# Tuning an antibody against a Pseudomonas ArsR regulator

The target is an ArsR family transcriptional regulator from Pseudomonas, possibly just one domain of it.

Target: MPLDLDEIIKALSHPVRRDILHWLKDPAVEFPDQYHSTEHGVCAGQIDQRCGLSQSTVSAHLATLQRAGLVSSQKIGQWHFFQRNEATIQAFLTQMSEEL

Starting antibody Fv: VH: EVKLHQSGAELVNPGASVKISCKAPGYDITKSAMEWVKQRPGHGLEWIGEIAAGNGKTNYNEKFKDKATFTADTSSNTAYMQLSSLTSDDSAVYYCAKGGMRYWGQGTTVTVSS VL: DIELTQSPSSMYASLGERVTITCKASQDISDFLNWFQQKPGKSPKTLIYHAKKLKDGVPSRFSGSGSGQDYSLIISSLEFEDMGIYYCLQAYNFPLTFGGGTKLELK

Here is the predicted structure of the unmutated complex.
């Protein structure tokens, strides 16, 4: 899939969204108290608590990251887990390194 | 190591209420949900529910939704569970737990007199 | 609610024996299963989370196995300090539910 560079750049323009991406690099270190294993990613509730923002605000940030393809989510049982989309992130970094 | 400290044992009359505290000195209670668990002899362990102190969201086991009420005070790093309309079935040890139940309080014995 | 059936409800074993305790869920819980140990007069202590992951500081003689609906806690060589009651817990769906417990006593 071709990258939507404008969408990615917009998603990266907010410091909260950059923080979320950074924390998702090493979920076991950054969310050590998550109830479930971090092998599927980080639950939205953990991100909410770490941000100190309302659920609706963090949901909007996660939706923005997901629309840009920077994160993916999956539902297992009652829980929504978020992970970095490393393929998209790597492709973006490679393209920026070549063009800038 | 996280240490959770619960309030002391309670002897109470039927119909009364009791409020159990759970303190987490040196541990930010907003980092995970506080779980509450009931243990009676012969009934094992029962999950009462949880509170996410960071945003106040609660999840109750339907069995306990009219029995238990969770609150939290982030400034004192303390979670609370209130049990109302006590009966002899409420006599038990009650635990708080955090971090995916990796850290447990010492338990609070509640005895409802007959 | 998801029911967890532990077997056996109680057992005796000798020092050095391999002990296996089972937990069967009423539906697939996708490895969202934890194991706890409770010694008399003490709080429960986490041993295993996510079916197979050993909590830091827990001796390597403890291990978890299984998937889907069928899970086991294994103690490869029983030690005196391993006496107590063992519980499984599912965290796949609310309400969270515990198994009925397995009391482990030394012969």
């Amino acid at each position: 899939m071709p990258l939507d560079l404008d969408e990615i750049i917009k998603a990266l323009s907010h410091p909260v969204r950059r923080d979320i991406l950074h924390w998702l690099k090493d979920p076991a270190v950054e969310f050590p108290d998550q109830y479930h294993s971090t092998e599927h990613g980080v639950c939205a509730g953990q991100i909410d608590q770490r941000c100190g923002l309302s659920q609706s605000t963090v949901s909007a940030h996660l939706a923005t990251l997901q629309r840009a393809g920077l994160v993916s989510s999956q539902k297992i049982g009652q829980w929504h887990f978020f992970q970095r989309n490393e393929a998209t992130i790597q492709a973006f970094l490679t393209q920026m390194s070549e063009e800038l | 190591e996280v240490k959770l400290h619960q309030s002391g044992a309670e002897l109470v009359n039927p119909g009364a209420s009791v409020k159990i505290s759970c303190k987490a000195p040196g541990y930010d209670i907003t980092k995970s949900a506080m779980e509450w668990v009931k243990q009676r002899p012969g009934h094992g362990l029962e999950w009462i529910g949880e509170i996410a102190a960071g945003n106040g969201k609660t999840n109750y086991n339907e069995k306990f939704k009219d029995k238990a009420t969770f609150t939290a005070d982030t400034s004192s790093n303390t979670a609370y569970m209130q049990l109302s309309s006590l009966t002899s079935d409420d006599s038990a040890v009650y635990y708080c737990a955090k971090g995916g139940m990796r850290y447990w309080g010492q338990g609070t014995t509640v005895t409802v007199s007959s | 609610d998801i029911e967890l059936t532990q077997s056996p409800s109680s057992m005796y074993a000798s020092l050095g024996e391999r002990v296996t305790i089972t937990c069967k869920a009423s539906q697939d819980i996708s490895d969202f299963l934890n194991w706890f140990q409770q010694k008399p007069g003490k709080s429960p202590k986490t041993l295993i989370y996510h079916a197979k992951k050993l909590k830091d500081g827990v001796p390597s003689r403890f291990s978890g196995s299984g998937s889907g609906q069928d899970y086991s806690l294994i103690i490869s060589s029983l030690e005196f300090e391993d006496m107590g009651i063992y519980y499984c817990l599912q965290a796949y769906n609310f309400p969270l539910t515990f198994g009925g417990g397995t009391k482990l006593e030394l012969k």

The site spans a loop-rich stretch from Val29 to His40, helical residues around Gln49, and a strand-and-loop segment from Ile76 to Phe81. All structures and binding effects here are computed, not measured.

Numbering is sequential along each chain. H: and L: mark the antibody's heavy and light chains, and unprefixed residues belong to the target. The parent is the best design so far.

## 1. H:A33G/L:F32L

Does H:A33G/L:F32L hold the target as well as the starting design?

Result: No, it is predicted to hold less well. Both substitutions shrink side chains, in CDR-H1 and CDR-L1. Neither design has a reliable pose, so contacts cannot explain the loss.

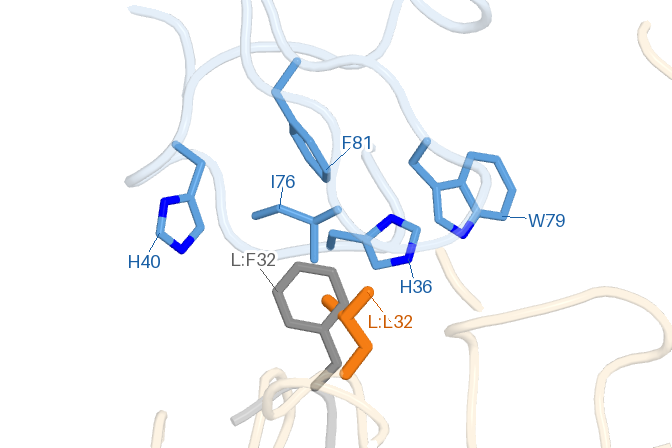
L:F32L near His36, Ile76, Trp79 and Phe81, with the old side chain gray, the new one orange and target residues blue. These views use one predicted model apiece and draw its polar contacts as dashes; a bond that most other predictions lack is treated as absent in the text.

## 2. H:K31H/L:Y92R

Would H:K31H/L:Y92R hurt the antibody's grip?

Result: Yes, predicted binding weakens. CDR-H1 loses a positive charge and CDR-L3 trades a ring for one, but the pose remains too uncertain to interpret.

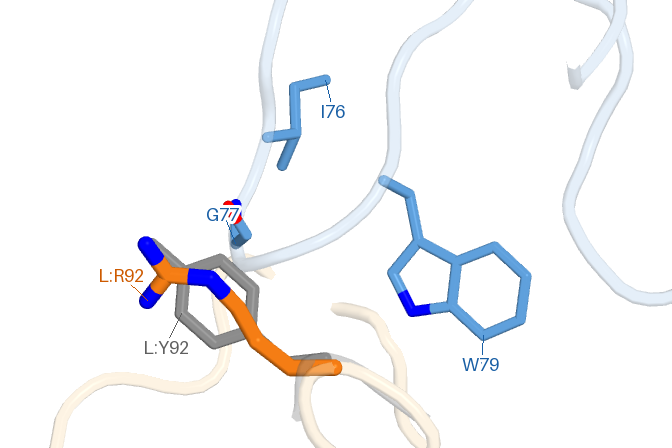
L:Y92R beside Ile76, Gly77 and Trp79.

## 3. L:N93Y/L:F94L

Does L:N93Y/L:F94L gain or lose affinity?

Result: It gains predicted affinity and becomes the parent. A credible pose emerges, with CDR-L3's L:Tyr93 against Gly77 and Gln78. L:Leu94 rests on Gln78 and Trp79 and makes a backbone hydrogen bond to Gln78. A flat ring plausibly suits the surface that glycine leaves open, though neither substitution is tested alone.

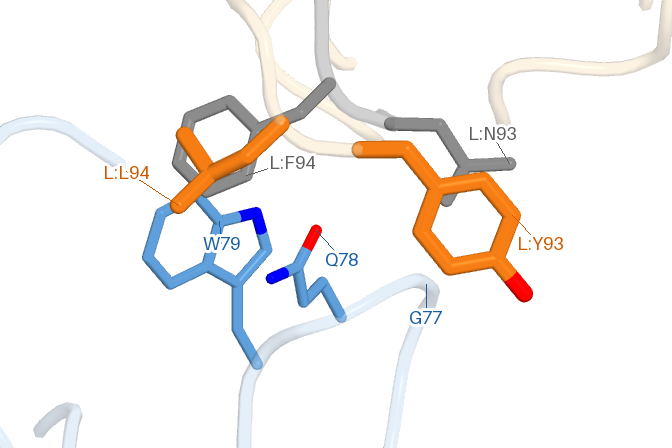
L:N93Y/L:F94L with Gly77, Gln78 and Trp79.

## 4. H:I29Y

Should H:I29Y go into affinity maturation?

Result: It is optional, as predicted binding is about the same. Isoleucine and tyrosine both merely graze Gln49 from CDR-H1, and the parent stays.

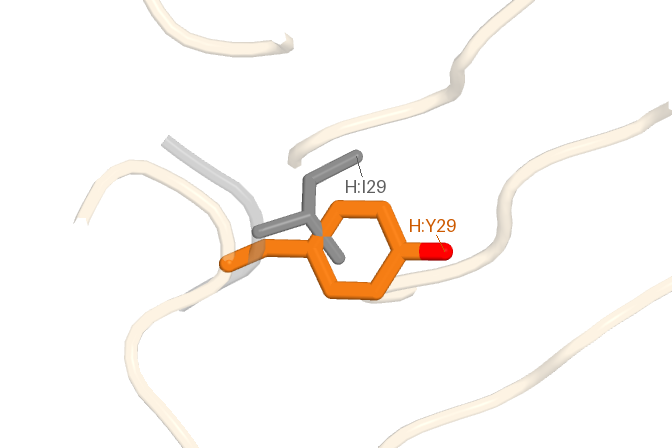
H:I29Y, with no target residue close enough to draw.

## 5. H:I29Y/H:A33F

Does H:I29Y/H:A33F hold on as well as the parent?

Result: Yes, and better in the model, so both substitutions carry forward. H:Ala33 only brushed Gln49, whereas H:Phe33 lies against Asp33, Gln46 and Gln49, with a backbone hydrogen bond to Asp33. H:Tyr29 gains one to Gln49. Nearby, H:Lys31 picks up Pro32 and a salt bridge to Glu30, while H:Lys57 loses its bond to Gln55.

Since H:I29Y alone was neutral, the phenylalanine appears decisive, perhaps by filling space and settling the loop.

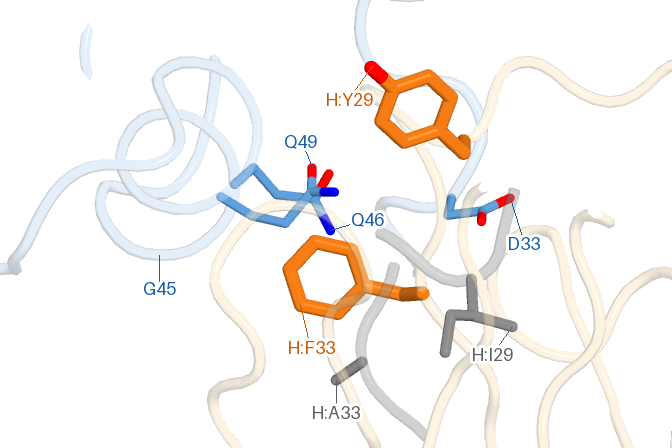
H:I29Y/H:A33F with Asp33, Gln46 and Gln49.

## 6. H:T30D/L:L94I

Would H:T30D/L:L94I loosen the grip?

Result: Yes, predicted binding falls sharply and the pose becomes unreliable. In the parent, CDR-H1's H:Thr30 makes a backbone hydrogen bond to Gln49, and L:Leu94 touches Gln78 and Trp79. The new charge near Glu30, or isoleucine's branch close to the backbone, could be responsible.

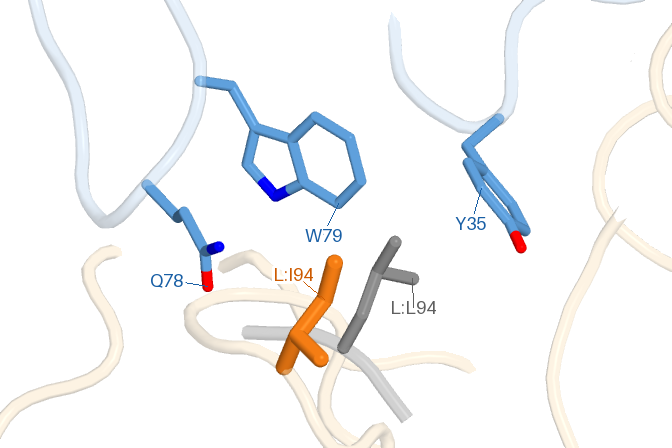
L:L94I near Tyr35, Gln78 and Trp79.

## 7. H:S32T/H:K98D

Does affinity rise or fall with H:S32T/H:K98D?

Result: Predicted affinity falls steeply, leaving no dependable pose. H:Ser32 had a backbone hydrogen bond to Gln49, and H:Lys98 in CDR-H3 had a salt bridge to Asp33. Facing one aspartate with another is the likelier problem, though threonine's extra methyl may contribute.

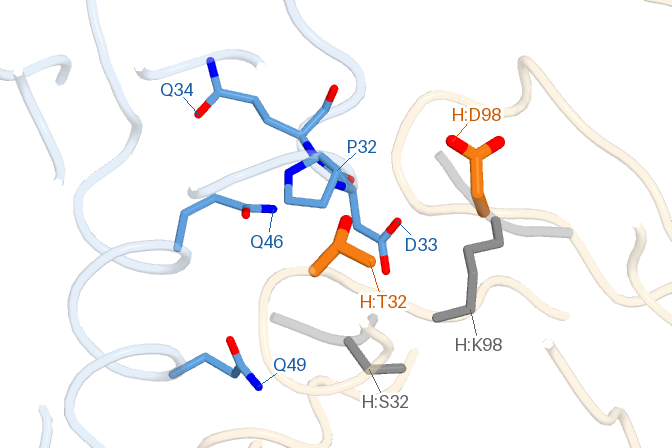
H:S32T/H:K98D laid onto the parent's pose, near Asp33, Gln46 and Gln49.

## 8. H:Y27R/H:G54L

Is H:Y27R/H:G54L worth taking forward?

Result: No, it is expected to bind far more weakly. CDR-H1's H:Tyr27 touched and hydrogen-bonded to Asp33, but arginine finds no stable partner. In CDR-H2, leucine presses on Gly52 where glycine only skimmed it. New contacts form elsewhere with Asp33 and Ser37, yet H:Lys31 loses Glu30 and Pro32, suggesting a shifted CDR-H1.

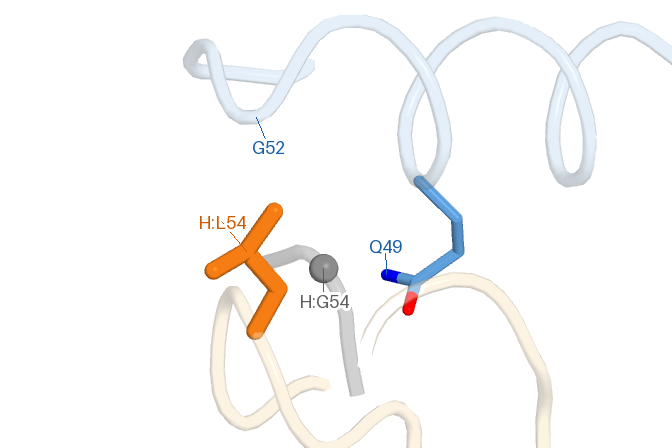
H:G54L beside Gln49 and Gly52.

## 9. H:K31E

Does H:K31E keep the parent's hold?

Result: No, the modelled hold is far weaker and the pose is uncertain. H:Lys31 bridged to Glu30, bonded to Val29's backbone, and touched Pro32 and Arg50. Glutamate might seem a good partner for Arg50, but losing the Glu30 pairing apparently matters more.

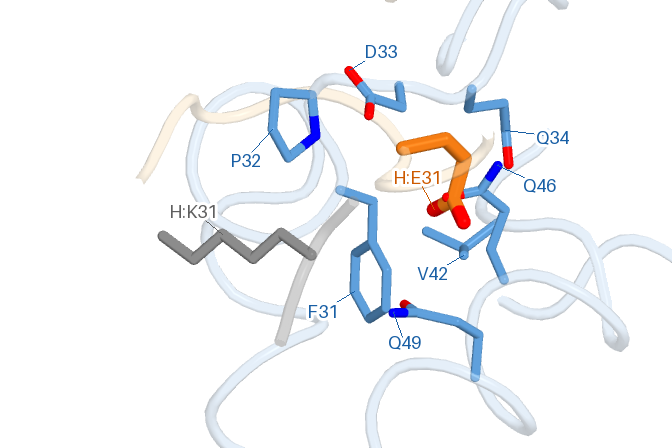
H:K31E laid onto the parent's pose, near Pro32, Asp33 and Gln49.

## 10. H:S32H/H:G54D

Would H:S32H/H:G54D weaken binding?

Result: Yes, predicted binding drops greatly, with no trustworthy pose. Both original residues are small and sit by Gln49, H:Ser32 making a backbone hydrogen bond and H:Gly54 just grazing it. Crowding, or a new acid near Asp48, could explain the drop.

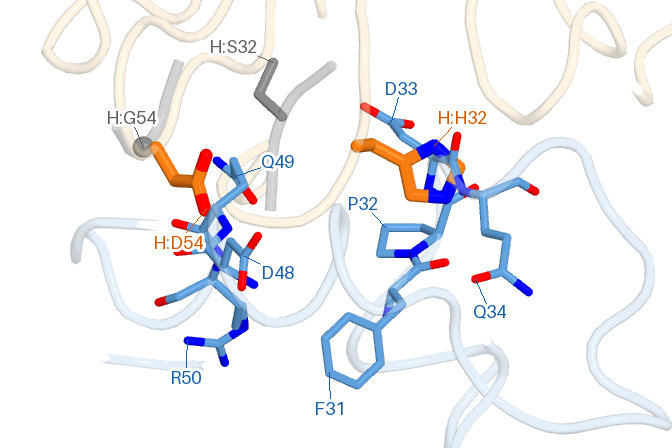
H:S32H/H:G54D laid onto the parent's pose, near Asp33, Asp48 and Gln49.

## 11. H:M34F

Does H:M34F gain or lose affinity?

Result: It gains computed affinity and is the new parent. Neither side chain steadily touches the target, and H:Asn55 even loses contact with Gly52, so the interface does not explain this. Phenylalanine may support CDR-H1 from within.

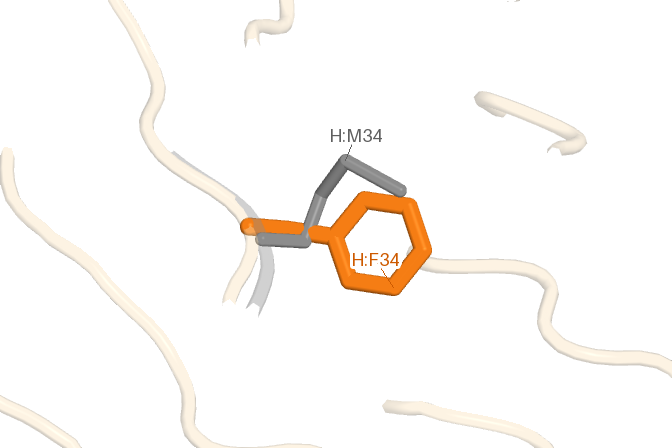
H:M34F, with no target residue near enough to show.

## 12. H:F33Y/L:L94F

Should H:F33Y/L:L94F join the design?

Result: No, it lowers predicted binding. H:Tyr33 keeps phenylalanine's contacts and adds a hydrogen bond to Gly45's backbone, while L:Phe94 keeps leucine's partners. The contacts offer no explanation, although burying a hydroxyl can cost more than its bond repays.

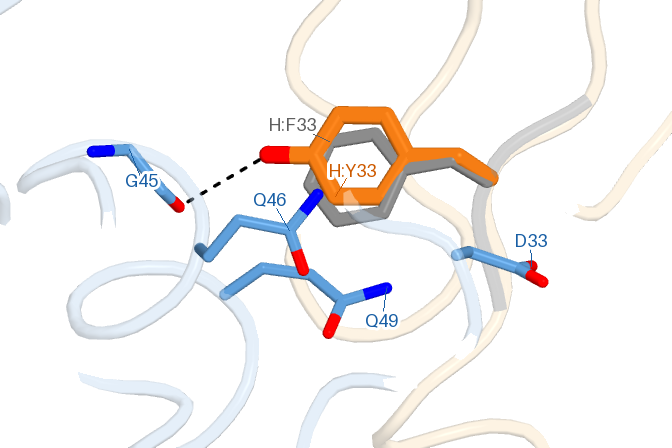
H:F33Y with Asp33, Gly45, Gln46 and Gln49.

## 13. H:A52T

Does H:A52T hold on as well as the parent?

Result: No, it is predicted to hold far less well. Both residues touch Gln49 from CDR-H2. With threonine, H:Ser32 gains a bond to Asp33 and H:Met101 reaches Tyr35, but H:Lys31 loses Glu30 and Pro32. The branched side chain may nudge the interface out of register.

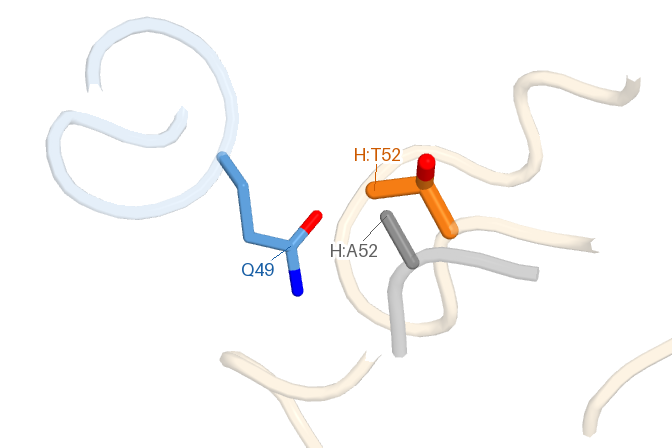
H:A52T beside Gln49.

## 14. H:Y27F/L:A91M

Would H:Y27F/L:A91M hurt the grip?

Result: No, the predicted grip improves, and this variant becomes the parent. In CDR-L3, L:Met91 keeps alanine's Tyr35 contact and backbone hydrogen bonds to His36 and Trp79, and also packs against His36. Flexible methionine plausibly fits well between these rings. H:Tyr27 was by now only brushing Pro32 and Asp33, and H:Phe27 makes no lasting contact. The two effects cannot be separated.

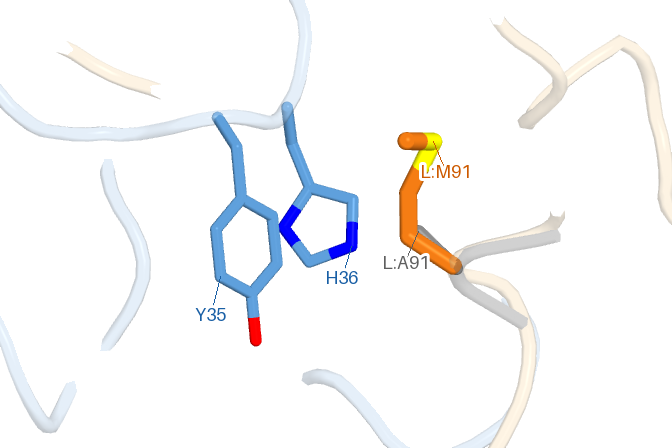
L:A91M with Tyr35 and His36.

## 15. H:F33Y/H:G99K

Which way does H:F33Y/H:G99K move affinity?

Result: Predicted affinity drops a long way. In CDR-H3, H:Gly99 had a backbone hydrogen bond to Asp33. Lysine instead bonds to Pro32's backbone and leans on Pro32 and Asp33, without a salt bridge. H:Tyr33 reaches Gly45 but loses Asp33 and Gln46, H:Tyr29 loses its Gln49 bond, and H:Lys31 leaves Glu30. Lysine's bulk may pry CDR-H1 away.

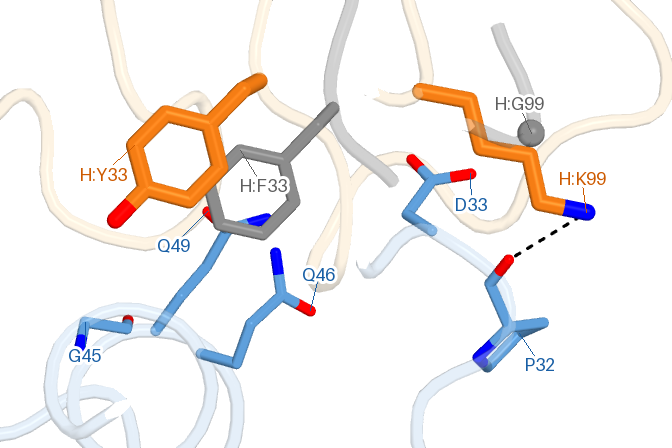
H:F33Y/H:G99K with Pro32, Asp33, Gly45 and Gln49.

## 16. H:F33Y/L:M91G

Does H:F33Y/L:M91G belong in affinity maturation?

Result: No, it badly undermines predicted binding. H:Tyr33 retains the parent's contacts and adds the Gly45 bond. L:Gly91 keeps its backbone bonds but no longer packs against Tyr35 or His36. H:Glu35 also loses Tyr35, and H:Tyr29 its Gln49 bond. A gap left by methionine is a plausible cause, though the tyrosine may share the blame.

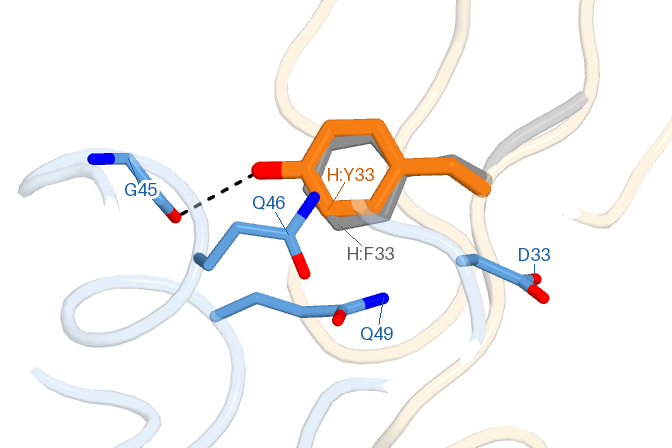
H:F33Y among Asp33, Gly45, Gln46 and Gln49.

## What this target wants

The best design is variant 14, carrying H:Y27F/H:I29Y/H:A33F/H:M34F and L:A91M/L:N93Y/L:F94L. It has a confidently modelled interface and is predicted to bind far better than the start.

Final design: VH: EVKLHQSGAELVNPGASVKISCKAPGFDYTKSFFEWVKQRPGHGLEWIGEIAAGNGKTNYNEKFKDKATFTADTSSNTAYMQLSSLTSDDSAVYYCAKGGMRYWGQGTTVTVSS VL: DIELTQSPSSMYASLGERVTITCKASQDISDFLNWFQQKPGKSPKTLIYHAKKLKDGVPSRFSGSGSGQDYSLIISSLEFEDMGIYYCLQMYYLPLTFGGGTKLELK

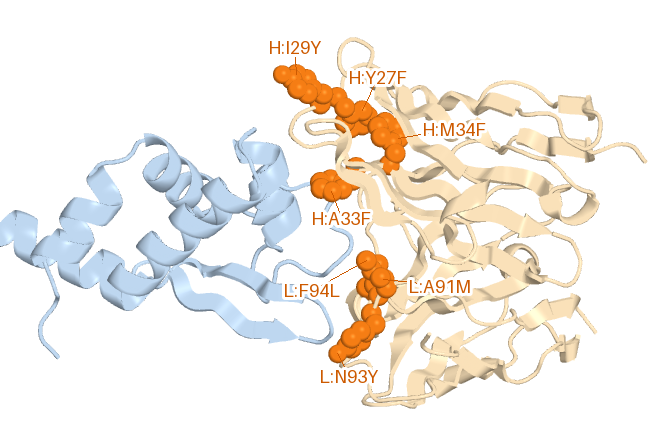
The final complex, with the target pale blue, the antibody pale orange and side chains changed from the start as orange spheres.

On the heavy chain, the predictions favor phenylalanine at H:33 against Asp33, Gln46 and Gln49, backed by another at H:34. They favor lysines at H:31 and H:98, paired with Glu30 and Asp33, and small residues at H:32, H:52, H:54 and H:99. Only H:31, H:34 and H:52 were tested singly among these.

On the light chain, they favor hydrophobic and aromatic packing: L:Met91 on Tyr35 and His36, and L:Tyr92, L:Tyr93 and L:Leu94 along Ile76 to Trp79. L:Phe32 covers His36, Ile76, Trp79 and Phe81, while L:Lys53 adds a salt bridge to Glu39.

The predictions argue against acids facing Glu30 or Asp33, extra bulk at the small heavy-chain positions, and glycine at L:91. Every variant with H:Tyr33 also fares worse, though always alongside another substitution. An added contact is no guarantee of better predicted binding, especially when H:Lys31 loses Glu30 in exchange.